Minibinder design against an archaeal zinc-binding protein

The target was a zinc-binding protein from Archaea.

Target sequence: MLIPMIGIVACGGEEISEGTVTRVATRIVMEELKPTQTMVICLPLYISGKEDERAFVRKQPTIIVDGCDKGCAEKVIKMNGGNVAAVIRVSDVMRAYGLKSNSRRKLDEESEKLARKVAEKIAEEVDRIIGEMTKQTAMKFNI

Starting binder: HLSRARRRAEREEELYRRLLRRMSDRDAIADYGRILENEELKARFGIFVVLELQRRIQRNPSLRERAREVLRRHQ

A model of the two together, with the target as the first chain:
């Protein structure tokens, strides 16, 4: 009897600092907030067609964390038949909370605050997805 | 690539699941209610609770209504 793990795919982009924020936020989730419920998927390995990553993302609910409105990670996962359970964009979080991101290389204090806020949003989606899976499983068993 | 802290947490969770499986139906269902009342425990164990309720119902069908009650209380 296995507890399913939620996949997380972060933006691989290095052009803008929001990409760095996605990866920092994802690490916070994996290491601090949801260490037993989440697995980070290496986007380049997924793109290369490695079956372990492809099968995981196909079979397990996966959260996409893109940096900007271009939505590149979302597109890649969807076009390859991945199970996209939620999409979070750092640009949306920045607008919603009035936070900024300023450097691709090293996050300043405000960017770290943004990364932590993004991590909290990811964790909320993990809870929502697990709750939905729990309800679906109970319904399947007529309980 | 799991960290040592993650692996330790996974072992502790598996031990807890094994303890729950050895409990009587009554005692286990009470612990399931406690799990579902706590958001952190629910996130870690909620699916396990549903799967275990189904397993116990398969052995004892009369438990179905009590299982539904526990799940309804914590929707």
């Amino acid at each position: 009897m296995l507890i399913p793990m939620i996949g997380i795919v972060a933006c691989g982009g290095e052009e803008i600092s929001e990409g760095t924020v996605t990866r920092v936020a994802t690490r916070i989730v994996m290491e601090e907030l949801k260490p037993t419920q989440t697995m980070v998927i290496c986007l380049p390995l997924y793109i290369s067609g490695k079956e372990d990553e492809r099968a995981f993302v196909r079979k397990q609910p996966t959260i996409i964390v893109d940096g900007c409105d271009k939505g590149c990670a979302e597109k890649v996962i969807k076009m390859n038949g991945g199970n996209v359970a939620a999409v979070i964009r750092v640009s949306d979080v920045m607008r919603a909370y009035g936070l900024k991101s300023n450097s691709r290389r090293k996050l300043d204090e405000e960017s770290e605050k943004l990364a932590r806020k993004v991590a909290e949003k990811i964790a909320e989606e993990v809870d929502r997805i697990i709750g939905e899976m729990t309800k679906q499983t109970a319904m399947k068993f007529n309980i | 690539h799991l960290s040592r802290a993650r692996r330790r947490a996974e072992r502790e969770e598996e031990l807890y699941r094994r303890l729950l499986r050895r409990m009587s139906d009554r005692d286990a269902i009470a612990d399931y209610g406690r799990i579902l009342e706590n958001e952190e425990l629910k996130a870690r164990f909620g699916i396990f609770v549903v799967l275990e309720l189904q397993r116990r119902i398969q052995r004892n069908p009369s438990l179905r209504e009590r299982a539904r009650e526990v799940l309804r209380r914590h929707q």

Nothing was measured experimentally; all structures and binding effects are computational predictions.

The first candidate carried Ile47Met/Gln54His in the binder's third helix, and the predicted outcome was a more stable complex. Ile47 had rested against target Pro4, Met133 and Thr134, whereas the longer, more flexible methionine lay against Pro4 and Thr137. His54 kept the glutamine's contact with target Phe141. Binder Ala43 also settled against target Asp127 and Ile130, and binder Val50 reached Phe141, suggesting a better-seated helix, though neither edit was tested alone. This became the working design.

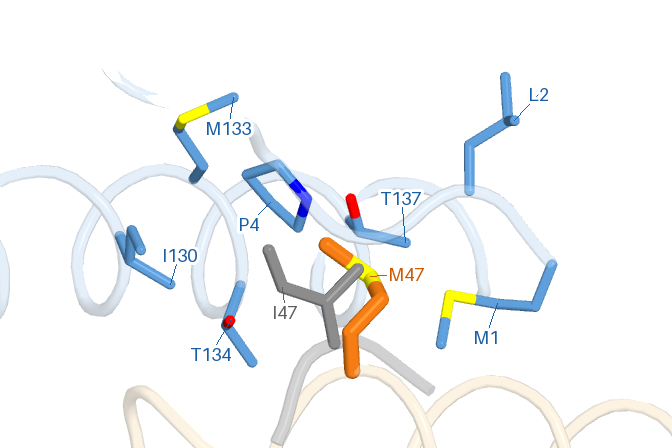
Ile47Met near target Pro4, Met133, Thr134 and Thr137, with the old side chain gray, the new one orange and target residues blue. In every panel, a dashed line is a polar contact in that particular model; the discussion ignores those that don't recur across predictions.

The Arg6Glu/Ala43Ser/Val49Thr form was predicted to perform far worse than the working design. Ser43 added hydrogen bonds to target Gln37 and Asp127 but lost the alanine's contact with Ile130. Glu6, in the first helix, stayed against target Pro35, and binder position 49 had no lasting target contact as valine or threonine. These small differences did not explain so large a drop.

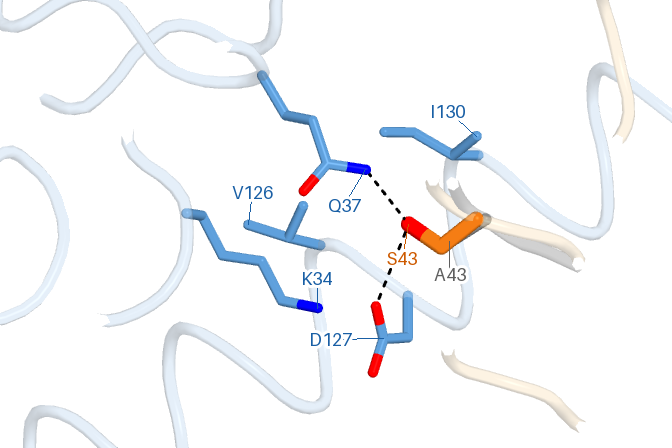
Ala43Ser among target Gln37, Asp127 and Ile130.

Arg6Leu/Gly46His yielded a binder expected to grip the target far less firmly. His46 pressed against target Thr134 and Thr137, where glycine had only grazed Thr134, and Leu6 left target Pro35 for Phe56. The binder shifted, breaking the hydrogen bonds from its Glu13 to target Thr36 and from its Ala43 backbone to target Gln37. A ring may have been too bulky for the space at position 46.

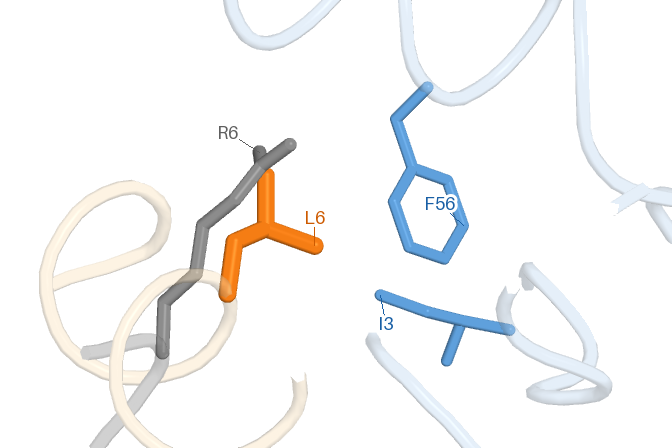
Arg6Leu with target Ile3 and Phe56, the old binder superimposed on the new pose.

With Ala5Val/Arg64Trp/Arg68Tyr, the modelled binder gripped the target less well, and it docked differently. Both arginines, in the fourth helix, had hydrogen-bonded to the target's C-terminal tail, around Asn142. Trp64 instead lay against target Met1, Leu2 and Thr137, while Tyr68 met Pro4 and hydrogen-bonded to Thr134. Val5 had no stable contact. The rings found new partners, but apparently these did not make up for the arginines' hold on the tail.

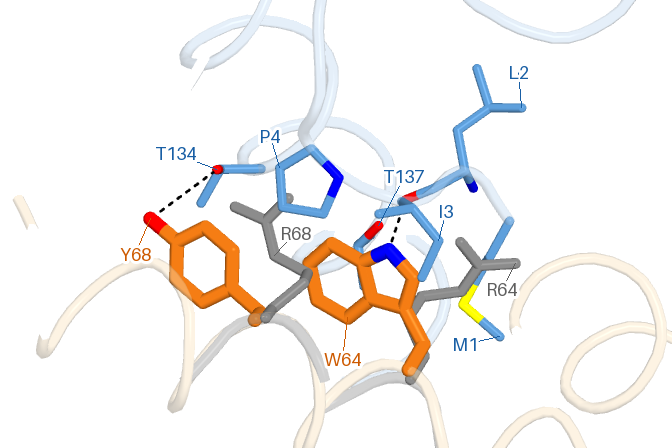
Arg64Trp/Arg68Tyr with target Met1, Leu2, Pro4, Thr134 and Thr137, the old binder overlaid on the new pose.

The Glu13Arg/Arg17Gln/Phe48Leu substitutions sharply reduced predicted affinity. Glu13 had hydrogen-bonded to target Thr36, and Arg13 gave this up to lie against target Ile3. Leu48 kept the phenylalanine's contact with Ile3 but no longer reached target Met1, and binder position 17 stayed out of the interface. A carboxylate accepts a hydrogen bond from threonine in a way arginine cannot, so position 13 was a plausible source of the loss.

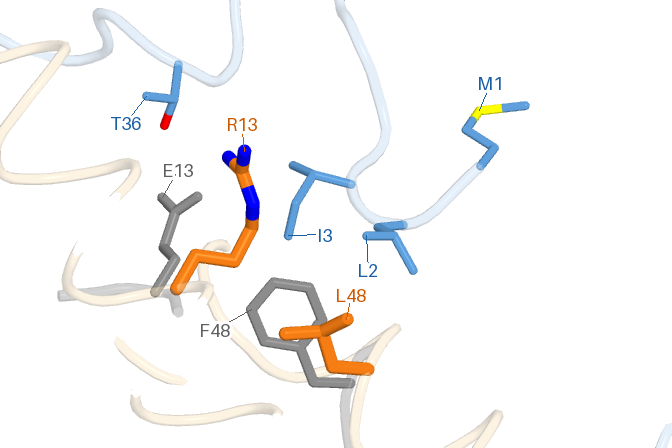
Phe48Leu and Glu13Arg with target Met1, Ile3 and Thr36.

Swapped into the working design, Arg6Glu/Phe48Ile/Leu51Phe severely impaired predicted binding. Leu51 had touched target Phe141, and the larger Phe51 reached Leu2 and Thr137 as well. Ile48 retained target Ile3 but lost Met1, and Glu6 remained beside target Pro35. The added hydrophobic contact evidently did not guarantee a better fit, though the contacts singled out no cause.

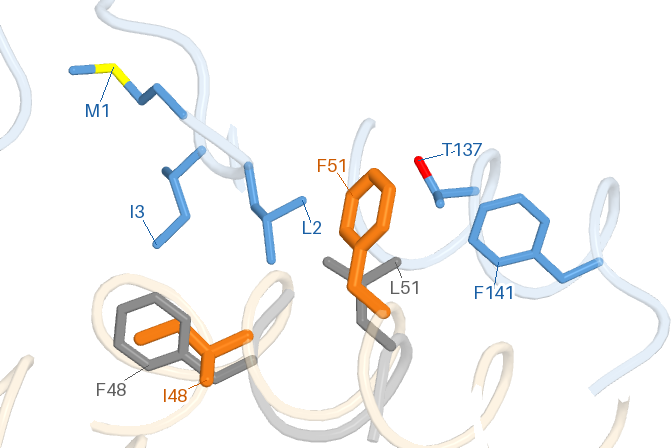
Leu51Phe and Phe48Ile with target Met1, Leu2, Ile3, Thr137 and Phe141.

The computed outcome of Ser3Glu/Ala5Val/Phe48Asp was a less stable complex. Asp48 lost the phenylalanine's contacts with target Met1 and Ile3, a nonpolar patch that offers a carboxylate little. Near the binder's N-terminus, Val5 leaned on target Pro35, which alanine had only skimmed, while Glu3 lost the serine's faint contact with target Glu31. Either new negative charge could have been unfavorable.

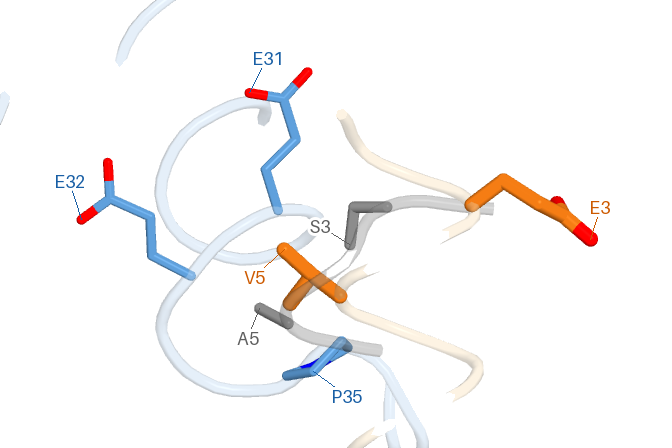
Ala5Val and Ser3Glu near target Glu31, Glu32 and Pro35.

Against the target, the Ala5Glu/Arg6Asn/Ala43Asp form fared far worse in the prediction than the working design. Asp43 formed a salt bridge with target Lys34, but it also sat close to the like charge of target Asp127 and lost the alanine's contact with Ile130. Asn6 gained a hydrogen bond to the backbone of target Met30, and Glu5 only brushed target Glu31. Repulsion and crowding at position 43 probably outweighed the new polar interactions.

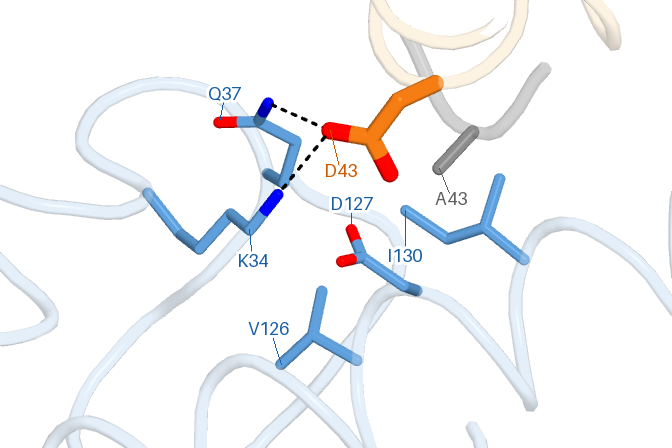
Ala43Asp among target Lys34, Gln37, Asp127 and Ile130.

Ala9Asp/Gly46Ala/Phe48Ser gave a binder predicted to grip about as firmly as the working design, and the edits were not kept. Asp9 made fuller contact with target Pro35 than alanine had, and Ala46, like glycine, only grazed target Thr134. Ser48 lost the contacts with target Met1 and Ile3. Unless the other edits compensated, binder Phe48 was dispensable, so its removal alone was unlikely to explain the earlier losses.

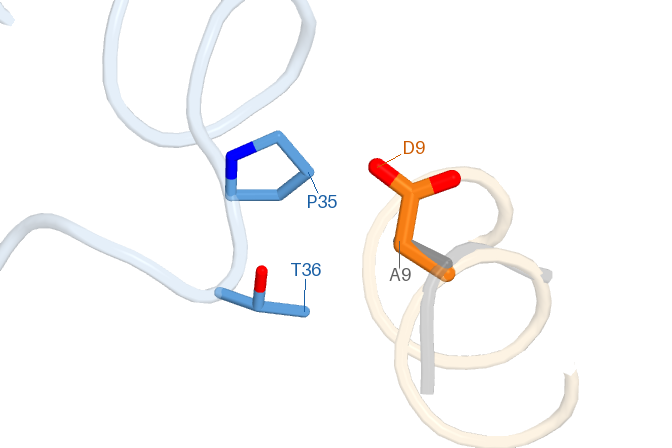
Ala9Asp beside target Pro35 and Thr36.

With Arg6Tyr/Ala43Asn, the predicted grip on the target was worse. Tyr6 left target Pro35 and made only glancing contact with Met39. Asn43 kept the backbone hydrogen bond to target Gln37 and the contact with Asp127, but not that with Ile130. Since asparagine is neutral, the result hinted that size mattered at position 43 as well as charge, although the tyrosine could also have been responsible.

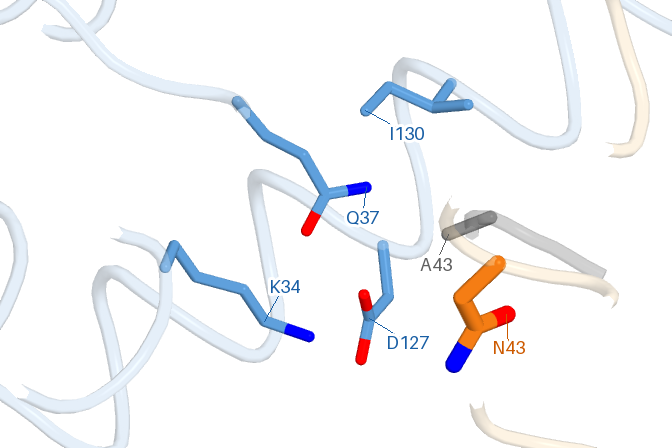
Ala43Asn near target Lys34, Gln37, Asp127 and Ile130.

The Arg17Met/Tyr32Val/His54Ser substitutions greatly lowered predicted affinity, and the binder could not be placed reliably on the target. His54 had rested on target Phe141, Tyr32 in the second helix had lightly touched target Ala138 and Ile143, and Arg17 had lacked a regular partner. Removing both rings may have taken support from the target's C-terminal end or loosened the binder's fold, but there were no trustworthy new contacts to check.

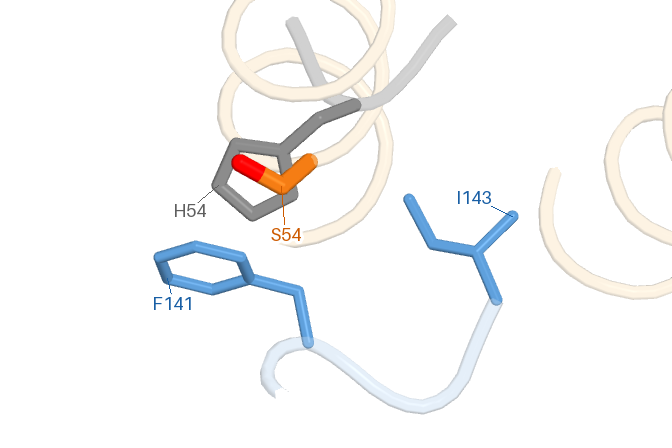
His54Ser with target Phe141 and Ile143.

Introduced into the working design, Glu40Gly/Arg44Tyr/Arg68Asn weakened modelled binding. Tyr44 made closer contact with target Gln37 than arginine had, and Gly40 remained marginal near target Asp127. The shorter Asn68 hydrogen-bonded to the backbone of target Asn142 but no longer lay along Asn142 and Ile143, and binder Ile57 also lost Ile143. A looser hold on the tail was one likely cause; glycine may also have destabilized the third helix.

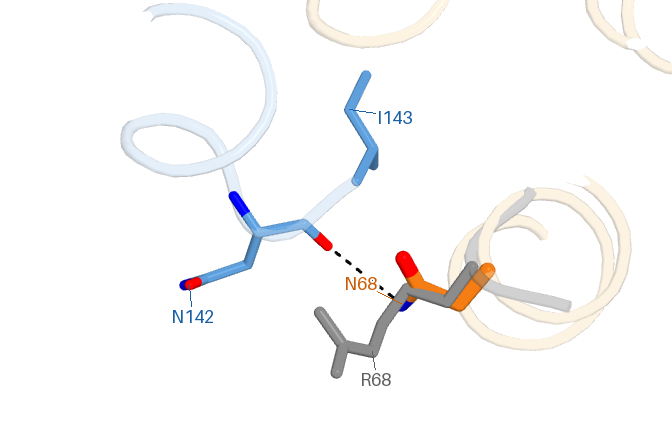
Arg68Asn beside target Asn142 and Ile143.

The predicted outcome of Arg6Glu/Lys42Thr/Ala43Ser was a stabilized complex. Thr42 sat against target Thr134, which lysine had scarcely reached. Ser43 traded the alanine's backbone hydrogen bond and Ile130 contact for side-chain hydrogen bonds to target Gln37 and Asp127, and Glu6 moved from target Pro35 to Glu31. Binder Glu39 came near the like charge of Asp127. The second candidate had shared Glu6 and Ser43, so the contrast pointed to a benefit from Thr42, a cost from Thr49, or both. This candidate became the working design.

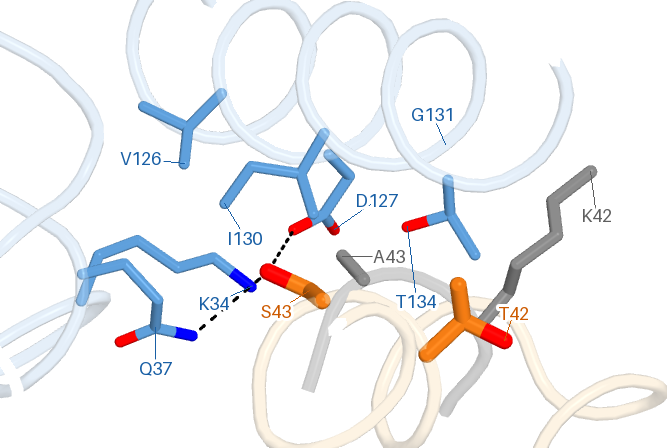
Ala43Ser and Lys42Thr with target Gln37, Asp127, Ile130 and Thr134.

The Arg44His/Val50Leu/Arg68Ala form was computed to perform far worse than the new working design, with no dependable docking position. Val50 had fitted against target Thr137 and Ala138, Arg68 had held target Asn142 and Ile143, and Arg44 had only skirted target Gln37. Leucine may have overfilled a close fit while alanine released the tail, but the new contacts could not be assessed.

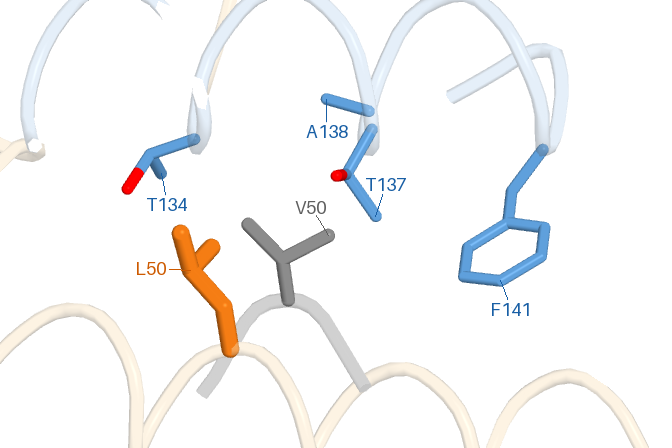
Val50Leu with target Thr134, Thr137, Ala138 and Phe141, the variant laid onto the earlier design's pose.

Tyr32Phe/Glu39Pro/Leu51His yielded a binder predicted to grip more firmly than the working design. Pro39 removed the negative charge beside target Asp127, and proline is generally tolerated near the start of a helix. His51 kept the leucine's contact with target Phe141 and added Met1, while Phe32 just brushed target Ile143. Binder Ser43 regained target Ile130 and the backbone hydrogen bond to Gln37, though binder Thr42 lost target Thr134. Relieved repulsion and the histidine's fit could both have helped, and all three edits entered the working design.

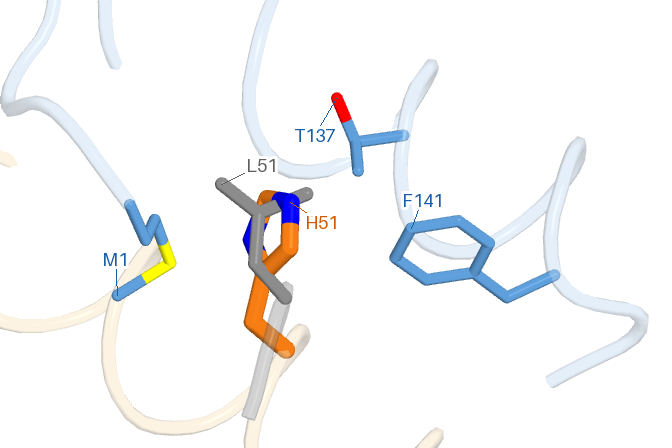
Leu51His with target Met1, Thr137 and Phe141.

With Glu6Ile/Arg44Thr/Val50Trp, the binder was expected to grip the target much less well. Trp50 covered the valine's partners, target Thr137, Ala138 and Phe141, and extended to Ile143. Ile6 lost target Pro35, and Thr44 rested on target Ile3. The binder shifted, and its Glu13 and Ser43 backbone lost their hydrogen bonds to target Thr36 and Gln37, respectively. The large indole may have levered the binder out of position.

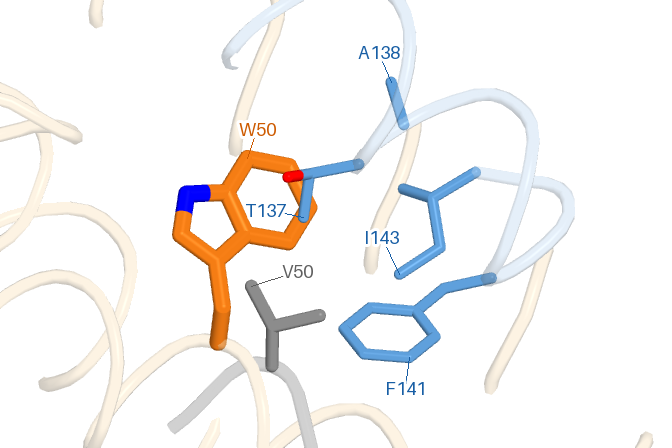
Val50Trp with target Thr137, Ala138, Phe141 and Ile143, the old binder superimposed on the new pose.

The Ser43Gln/Ala67Gly substitutions cut predicted affinity steeply. Gln43 still hydrogen-bonded to target Asp127 but lost the serine's side-chain bond to Gln37 and its contact with Ile130. Gly67, like alanine, hardly touched target Ile143. The pose moved, pulling binder Glu6 from target Pro35 and binder Glu13 from target Thr36. Glutamine was probably too long for the site, although glycine could also have weakened the fourth helix.

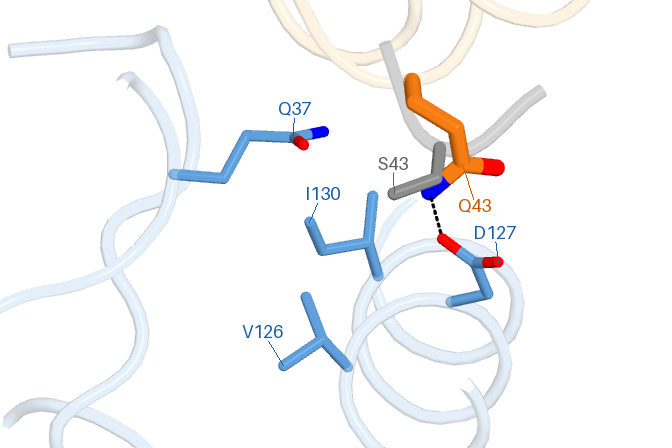
Ser43Gln among target Gln37, Val126, Asp127 and Ile130.

The best design overall carried Arg6Glu/Tyr32Phe/Glu39Pro/Lys42Thr/Ala43Ser/Ile47Met/Leu51His/Gln54His. Its interface was modelled with confidence, and it was predicted to bind far better than the starting binder.

Final sequence: HLSRAERRAEREEELYRRLLRRMSDRDAIADFGRILENPELTSRFGMFVVHELHRRIQRNPSLRERAREVLRRHQ

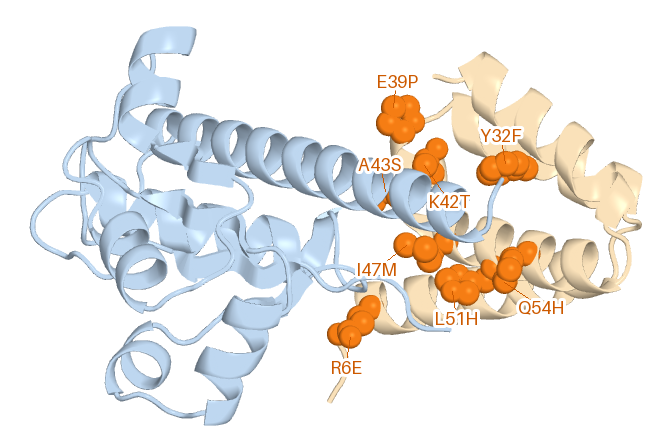
The whole final complex, with the target pale blue, the binder pale orange and side chains that differ from the start as orange spheres.

The predictions favored a binder whose third helix lay closely along the target's C-terminal helix. That meant a small residue at binder position 43, such as serine bonding to target Gln37 and Asp127, glycine or alanine at 46, flexible methionine at 47 between target Pro4 and Thr137, compact valine at 50, and histidines at 51 and 54 against target Phe141. On one flank, binder Glu13 hydrogen-bonded to target Thr36. On the other, the long donors Arg64 and Arg68 held the backbone of the target's tail, while binder Ile57 and Leu71 gave target Ile143 nonpolar cover. Binder Phe48 appeared less essential.

The predictions disfavored larger side chains at binder positions 43, 46 and 50, negative charge near target Asp127, and replacement of binder Glu13, Arg64 or Arg68. Because every candidate combined edits, these preferences were inferred from groups of changes. Extra contacts were generally a poor trade when they displaced the binder from target Thr36, Gln37 or the tail.